Q: The target is a nonstructural protein from unclassified Microviridae.

Target sequence: MAIQQIYALRDIKVDAFNKPVLLQNRAVLERALIDAIHDEGNTISIHPEDFQAFHLGEYDESTGKITAKPAEHLFNLSDLGE

Starting antibody Fv, numbered sequentially along each chain: VH: EVQLVESGGGLVQPGGSLRLSCAASGFTLSNKFMHWVRQSPGKGLEWVARINTASGYARYADSVKGRFTISADTSKNTAYLQMNSLRAEDTAIYYCSRLVRINGVYRSYWGQGTLVTVSS VL: DIQMTQSPILLSASVGDRVTITCRASQDITDILAWYQQRTNGSPRLLIYSASNLASGVPSRFSGSRSGTDFTLTISSLQPEDEADYYCQQYLRLPLTFGAGTKVEIK

Structure prediction before any mutation:
């Protein structure tokens, strides 16, 4: 059973985190965000400077256990290579 | 048909200024990222600047920061690169380019380039 | 900044040859790497994105692969129209950075 990582984007204009997502690792997150930023119909591509990526913890698929940690800043979406 | 056409290149003395234009057709520039990339025999391809045309937010390579300004006029469907305090090492062909993902497939668009020569 | 070290600088090969160009990133960029072709007097043309995905309209003789921070562009059977300069480029983070290029010549 896989451990999933819990990520969320923080919207700095409203000072709030968007709904978290479960992904295998940071590389999967980065690929998804790079694709989203280049996507013509994606709102992230309109204002990437408003978003920051955070790691929040882990989810164990075998037990249903969530292990949270203080939100860890990973990178700003404005620094991705659009 | 999507097209990007650069203009405004030419010969200029060190310390001088030029403004490059990138006229877009076949798509609307609003809500688009646009890049300037330059190419020289000594340094090859070098990213220069990027603008988010929706917000006006811009990023610059360290080599041009403080000297170059990227902007866009969406009413004219045109992006610009204002180049000030030009140096010999700024001599290059300047391209505007756009990378976009449509239906899961990336497409890359480049203009034909405009030559900037900085020489006394 | 992420540096892209590309080799060889110059490659001379015959039509039908298998051609391999390599590119090394100075940092982990995952698979967020592109390959461009530029013919004489032309603009760059996207060949490969995400390290291994063929761009639209690119012949299947082109392929890309990744091993860690090492990336390879392969032309399985070189054709006359493949005479060009080839560049790798990372697009994970700004500044966007390119390899120095490989000139492929038909001998």
């Amino acid at each position: 059973m896989a451990i999933q990582q819990i990520y969320a984007l923080r919207d700095i204009k409203v000072d709030a985190f968007n709904k978290p997502v479960l992904l295998q690792n940071r590389a999967v997150l980065e690929r998804a965000l790079i694709d989203a930023i280049h996507d013509e119909g994606n709102t992230i591509s309109i204002h990437p400077e408003d978003f920051q990526a955070f790691h929040l913890g882990e989810y164990d698929e075998s037990t249903g256990k969530i292990t949270a940690k203080p939100a860890e800043h990973l990178f700003n979406l404005s620094d991705l290579g659009e | 048909e999507v097209q990007l056409v650069e203009s405004g290149g030419g010969l200029v003395q060190p310390g001088g200024s030029l403004r490059l234009s990138c006229a877009a057709s076949g798509f609307t520039l609003s809500n688009k990222f646009m890049h300037w990339v330059r190419q020289s025999p000594g340094k090859g391809l070098e990213w220069v600047a990027r603008i988010n045309t929706a917000s006006g937010y811009a990023r610059y390579a360290d080599s041009v920061k403080g000297r170059f300004t990227i902007s866009a006029d969406t009413s004219k469907n045109t992006a610009y690169l204002q180049m000030n305090s030009l140096r010999a090492e700024d001599t290059a062909i300047y391209y505007c380019s756009r990378l976009v993902r449509i239906n899961g497939v990336y497409r890359s668009y480049w203009g034909q380039g405009t030559l900037v020569t900085v020489s006394s | 900044d992420i540096q892209m070290t590309q080799s060889p600088i110059l490659l001379s090969a015959s039509v039908g040859d298998r051609v391999t160009i390599t590119c090394r990133a100075s940092q982990d960029i995952t698979d967020i790497l592109a390959w461009y072709q530029q013919r004489t007097n032309g603009s760059p043309r996207l060949l490969i994105y995400s390290a291994s995905n063929l761009a639209s309209g690119v012949p299947s003789r082109f392929s890309g692969s990744r091993s860690g921070t090492d990336f390879t562009l392969t032309i399985s059977s070189l054709q006359p129209e493949d005479e060009a300069d080839y560049y790798c480029q990372q697009y994970l983070r700004l500044p966007l950075t390119f390899g120095a290029g490989t000139k492929v010549e038909i001998k």

A: All structures and binding outcomes here are computed predictions, not measurements.

Q: Heavy-chain L99 rests against target H38. Does L99H strengthen binding?

A: Yes, predicted binding is stronger, and this variant becomes the running best. The histidine contacts target E82 instead, and its polar ring probably suits that acidic residue.

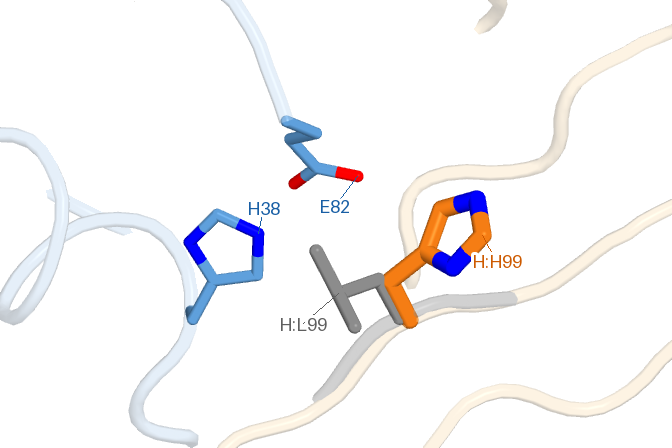
Heavy-chain L99H near target H38 and E82, with the old side chain gray, the new one orange and target residues blue. Only one of the repeated predictions is pictured each time, with dashes for its possible hydrogen bonds; the text follows the consensus of the predictions, so the two can differ.

Q: Light-chain Y91 contacts target I34 and E82, while light-chain L94 touches target G81 and forms a backbone hydrogen bond with target D79. What is expected from Y91W with L94F?

A: Binding is likely impaired relative to the running best. The tryptophan trades target I34 for H38, and the phenylalanine lies along target D79 through E82 without that backbone bond. The larger rings may crowd the target's C-terminal tail.

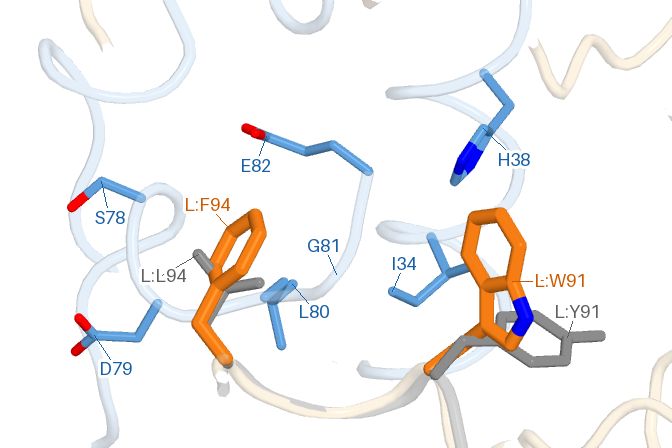
Light-chain Y91W and L94F with target I34, H38 and S78 through E82.

Q: Heavy-chain R101 forms salt bridges with target D35 and D39 and contacts target H38. How would you rate R101S together with light-chain L94M, beside the tail?

A: Harmful, most likely. The serine keeps target H38 but loses both salt bridges, while the methionine preserves the backbone bond to target D79. The lost charge is a plausible cause, though neither change is isolated.

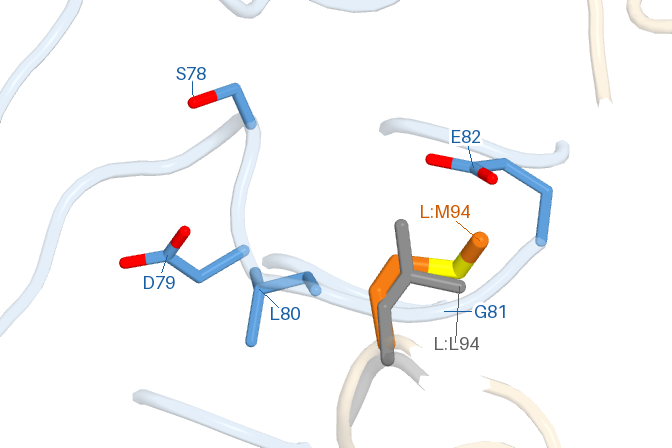
Light-chain L94M with target S78 through E82.

Q: Heavy-chain H35 hydrogen-bonds to target E82, which light-chain Y91 also touches. After H35L and Y91I, does the binder attach better?

A: No, it is predicted to attach less well. The isoleucine gains a backbone bond to target E82, but the leucine only grazes that residue. Losing the histidine's hydrogen bond may matter, as may polar contacts lost at target E40 and I46.

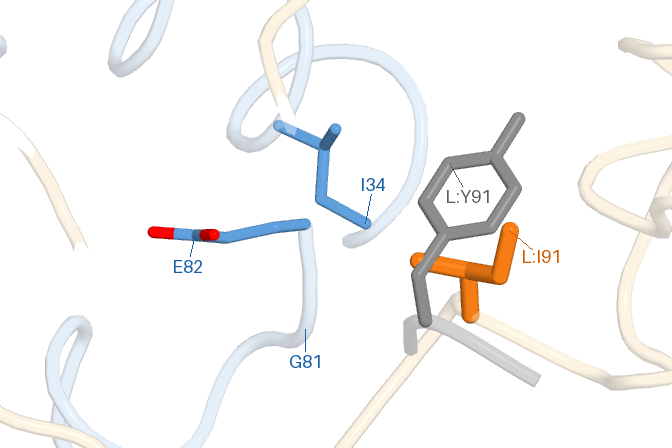
Light-chain Y91I with target I34, G81 and E82.

Q: Heavy-chain R59 bonds to the backbone of target S78 and pairs with target D79; light-chain D31 pairs with target R31. Would R59Y with D31N be worth keeping?

A: No, predicted binding declines. The tyrosine hydrogen-bonds to target E49 and the asparagine still touches target R31, but these contacts apparently cannot replace the salt bridges.

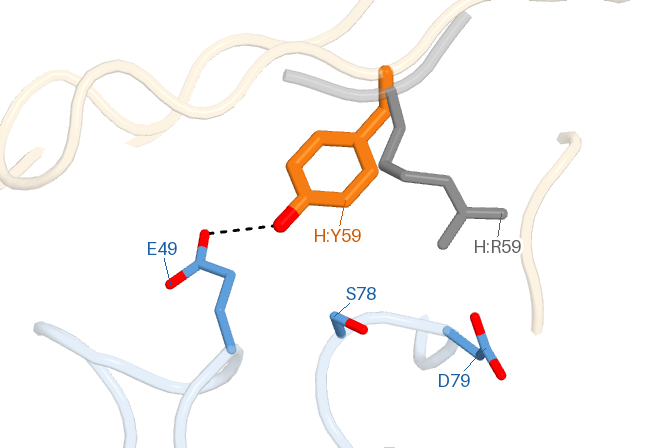
Heavy-chain R59Y with target E49, S78 and D79.

Q: Heavy-chain R101 still pairs with target D35 and D39. Does R101K strengthen binding?

A: No, predicted binding stays about the same, so arginine remains. Lysine keeps the salt bridge to target D35, though not D39, suggesting that a positive charge near the former does much of the job.

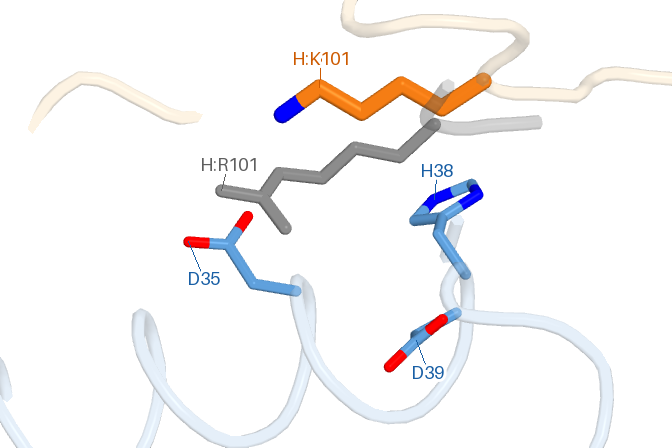
Heavy-chain R101K with target D35, H38 and D39.

Q: Light-chain L92 lies against target E30 and I34, with a backbone bond to target G81. What is expected from L92A plus light-chain D31N, opposite target R31?

A: Binding is likely impaired. The alanine retains only the backbone bond, and the asparagine hardly reaches target R31. Lost packing and lost charge pairing could both contribute.

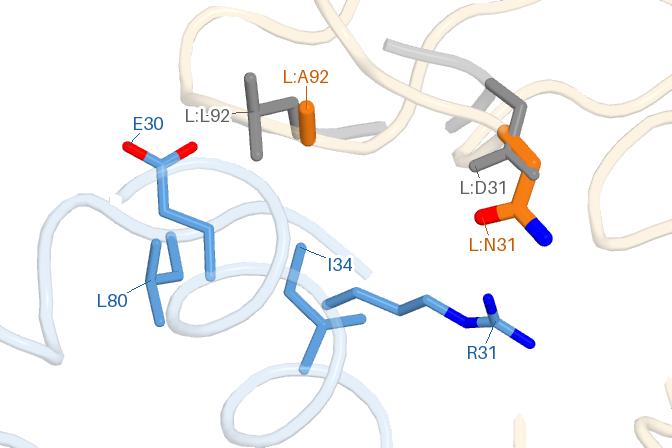
Light-chain L92A and D31N with target E30, R31, I34 and L80.

Q: Light-chain S50 only brushes target R31. How would you rate S50T?

A: Neutral, most likely, so serine stays. Threonine makes the same marginal contact, and its extra methyl group seems to add little.

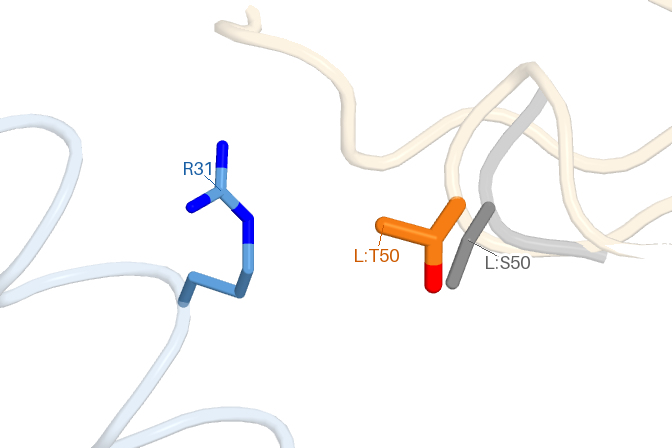
Light-chain S50T with target R31.

Q: Heavy-chain V100 touches target E40, and light-chain L96 touches target G81. After V100S and L96H, does the binder attach better?

A: No, it is predicted to attach far less well. No reliable bound arrangement emerges, so contacts cannot explain the drop or single out either change.

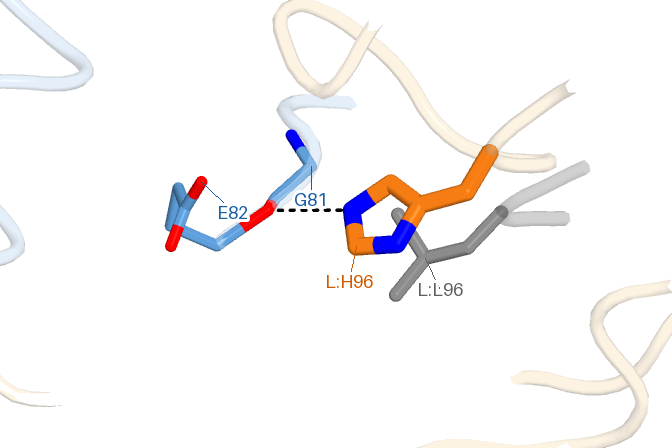
Light-chain L96H with target G81 and E82.

Q: Returning to light-chain L92, against target E30 and I34, would L92H alone be worth keeping?

A: No, predicted binding declines. Histidine keeps the backbone bond and adds a hydrogen bond to target E30, but loses leucine's packing. That nonpolar fit appears more valuable than the new bond.

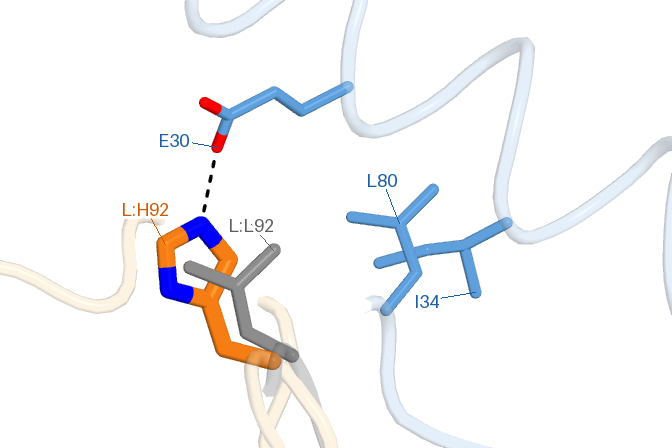
Light-chain L92H with target E30, I34 and L80.

Q: Heavy-chain H99 contacts target E82, while heavy-chain V105 has no consistent target contact. Does H99L with V105E strengthen binding?

A: No, predicted binding gets weaker. The leucine returns to target H38, and the glutamate finds no steady partner. Undoing the earlier gain probably explains this, although the added negative charge may contribute.

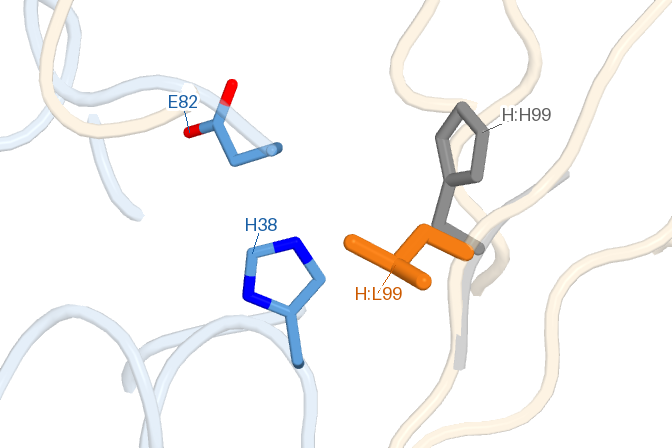
Heavy-chain H99L with target H38 and E82.

Q: Heavy-chain F33 contacts target P48 and E82, and light-chain L92 contacts target E30 and I34. What is expected from F33Y with L92F?

A: Binding is likely impaired. Both keep their contacts, and the tyrosine adds target I37. However, salt bridges disappear between heavy-chain K32 and target E40 and between heavy-chain R101 and target D35, perhaps because the extra bulk shifts the fit.

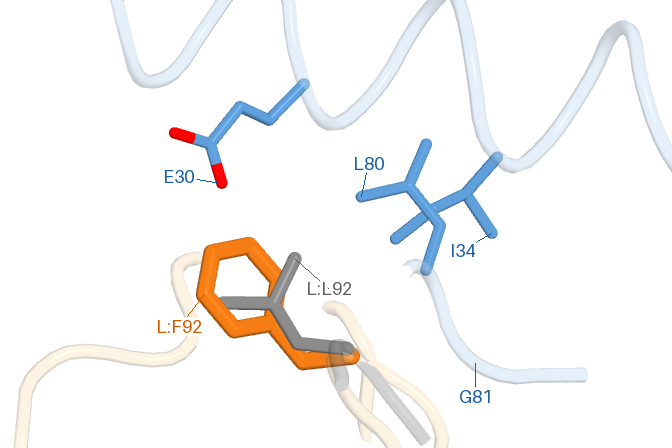
Light-chain L92F with target E30, I34, L80 and G81.

Q: Heavy-chain R59 engages target S78 and D79, and light-chain Y91 touches target I34 and E82. How would you rate R59S with Y91L?

A: Beneficial, most likely, and both changes enter the running best. The serine scarcely touches target S78, while target E82 gains a backbone bond with the leucine and a salt bridge with heavy-chain R50. The tail may settle better, but neither change can take sole credit.

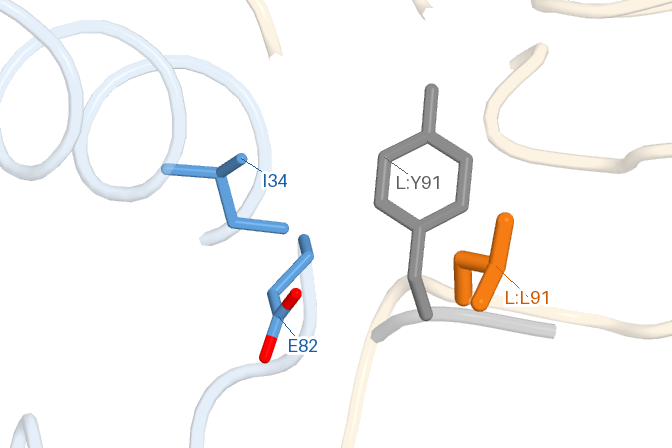
Light-chain Y91L with target I34 and E82.

Q: Heavy-chain Y57 lies against target E49 and S78, and light-chain L92 now contacts target E30 and G81. After Y57K and L92K, does the binder attach better?

A: No, it is predicted to attach far less well. The modelled complex is too uncertain to show new contacts. Replacing packing residues with flexible, charged ones is a possible cause.

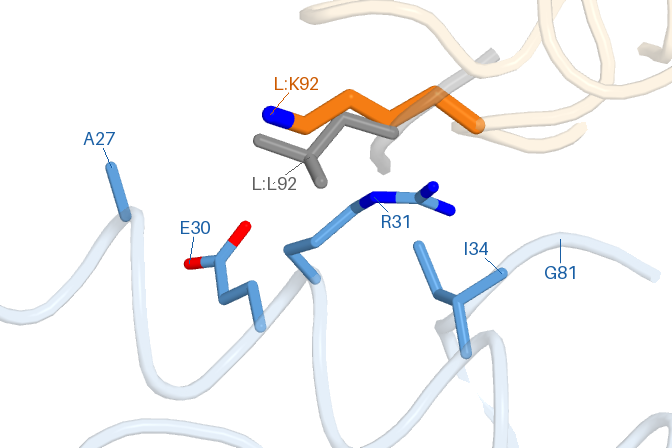
Light-chain L92K with target A27, E30, R31, I34 and G81.

Q: Light-chain R93 pairs with target E30 but sits near the similarly charged target R26. Would R93E be worth keeping alongside heavy-chain Y57V, which removes the ring beside target E49 and S78?

A: No, predicted binding declines. The glutamate loses the salt bridge and merely skims the tail, while the valine keeps only target E49. These losses probably outweigh any relief from repulsion.

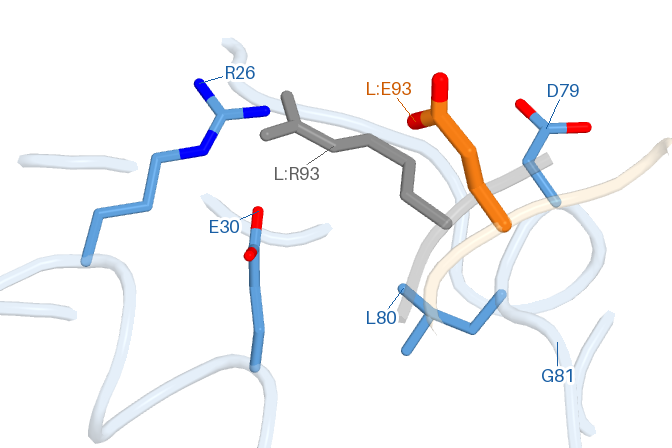
Light-chain R93E with target R26, E30 and D79 through G81.

Q: Light-chain L91 has a backbone bond to target E82. Does L91K strengthen binding?

A: No, predicted binding gets weaker. Lysine touches target E82 without that bond or a salt bridge, and heavy-chain K32 loses its pairing with target E40. A nearby opposite charge is apparently not enough.

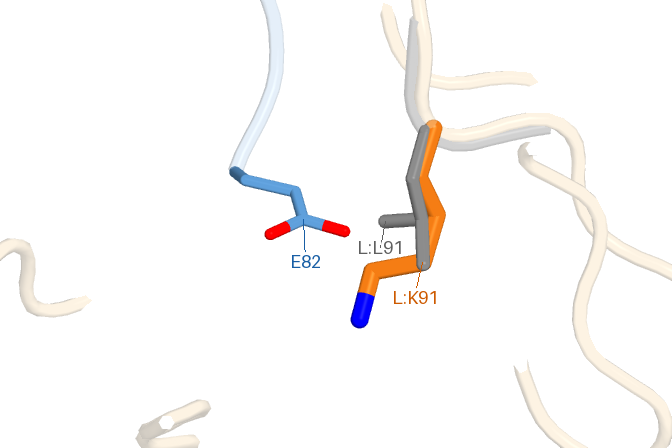
Light-chain L91K with target E82.

Q: Heavy-chain Y106 now only grazes target E82, the backbone partner of light-chain L91. What is expected from Y106W together with L91K?

A: Binding is likely improved, and this variant becomes the running best. The tryptophan lies against target I34, H38 and E82. The lysine now keeps the backbone bond, and heavy-chain H99 also hydrogen-bonds to target E82. Since L91K alone is unfavorable, the gain points to tryptophan's broad ring, though whether lysine helps beside it is unknown.

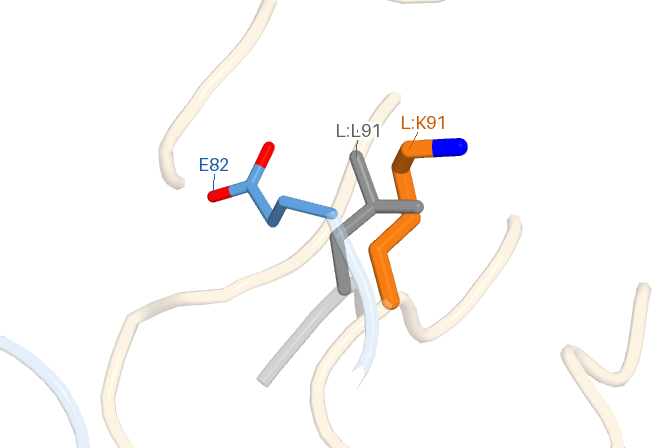
Light-chain L91K with target E82.

Q: Which design is best overall?

A: That last variant, which differs from the start by heavy-chain R59S, L99H and Y106W and light-chain Y91K. It is predicted to bind far better than the starting design, with moderate confidence in its modelled interface.

Final sequence: VH: EVQLVESGGGLVQPGGSLRLSCAASGFTLSNKFMHWVRQSPGKGLEWVARINTASGYASYADSVKGRFTISADTSKNTAYLQMNSLRAEDTAIYYCSRHVRINGVWRSYWGQGTLVTVSS VL: DIQMTQSPILLSASVGDRVTITCRASQDITDILAWYQQRTNGSPRLLIYSASNLASGVPSRFSGSRSGTDFTLTISSLQPEDEADYYCQQKLRLPLTFGAGTKVEIK

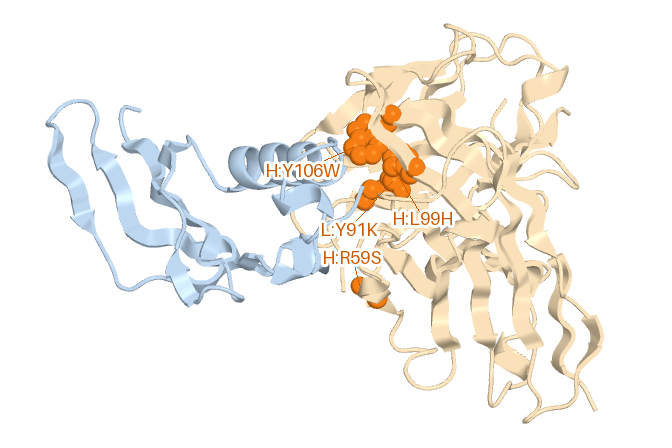
The final complex, with the target pale blue, the binder pale orange and side chains that differ from the start as orange spheres.

Q: What does this target want from a binder?

A: The predictions favor a close fit around the target's tail, especially E82. That means a polar histidine at heavy-chain 99, a broad tryptophan at heavy-chain 106 that also covers target I34 and H38, and backbone hydrogen bonds from light-chain 91, 92 and 94. Leucine is preferred at light-chain 92, whereas the choice at light-chain 91 seems to depend on its neighbors.

Around that core, they favor a positive heavy-chain 101 near target D35, and appear to favor pairing heavy-chain K32 with target E40, light-chain D31 with target R31, and light-chain R93 with target E30. The salt bridge from heavy-chain 59 can be spared, at least alongside light-chain Y91L.

They discourage larger rings at light-chain 91, 92 and 94, and giving up the packing residues at heavy-chain 57 and 100 or light-chain 96. Those cautions come from paired changes, so each position's share remains uncertain.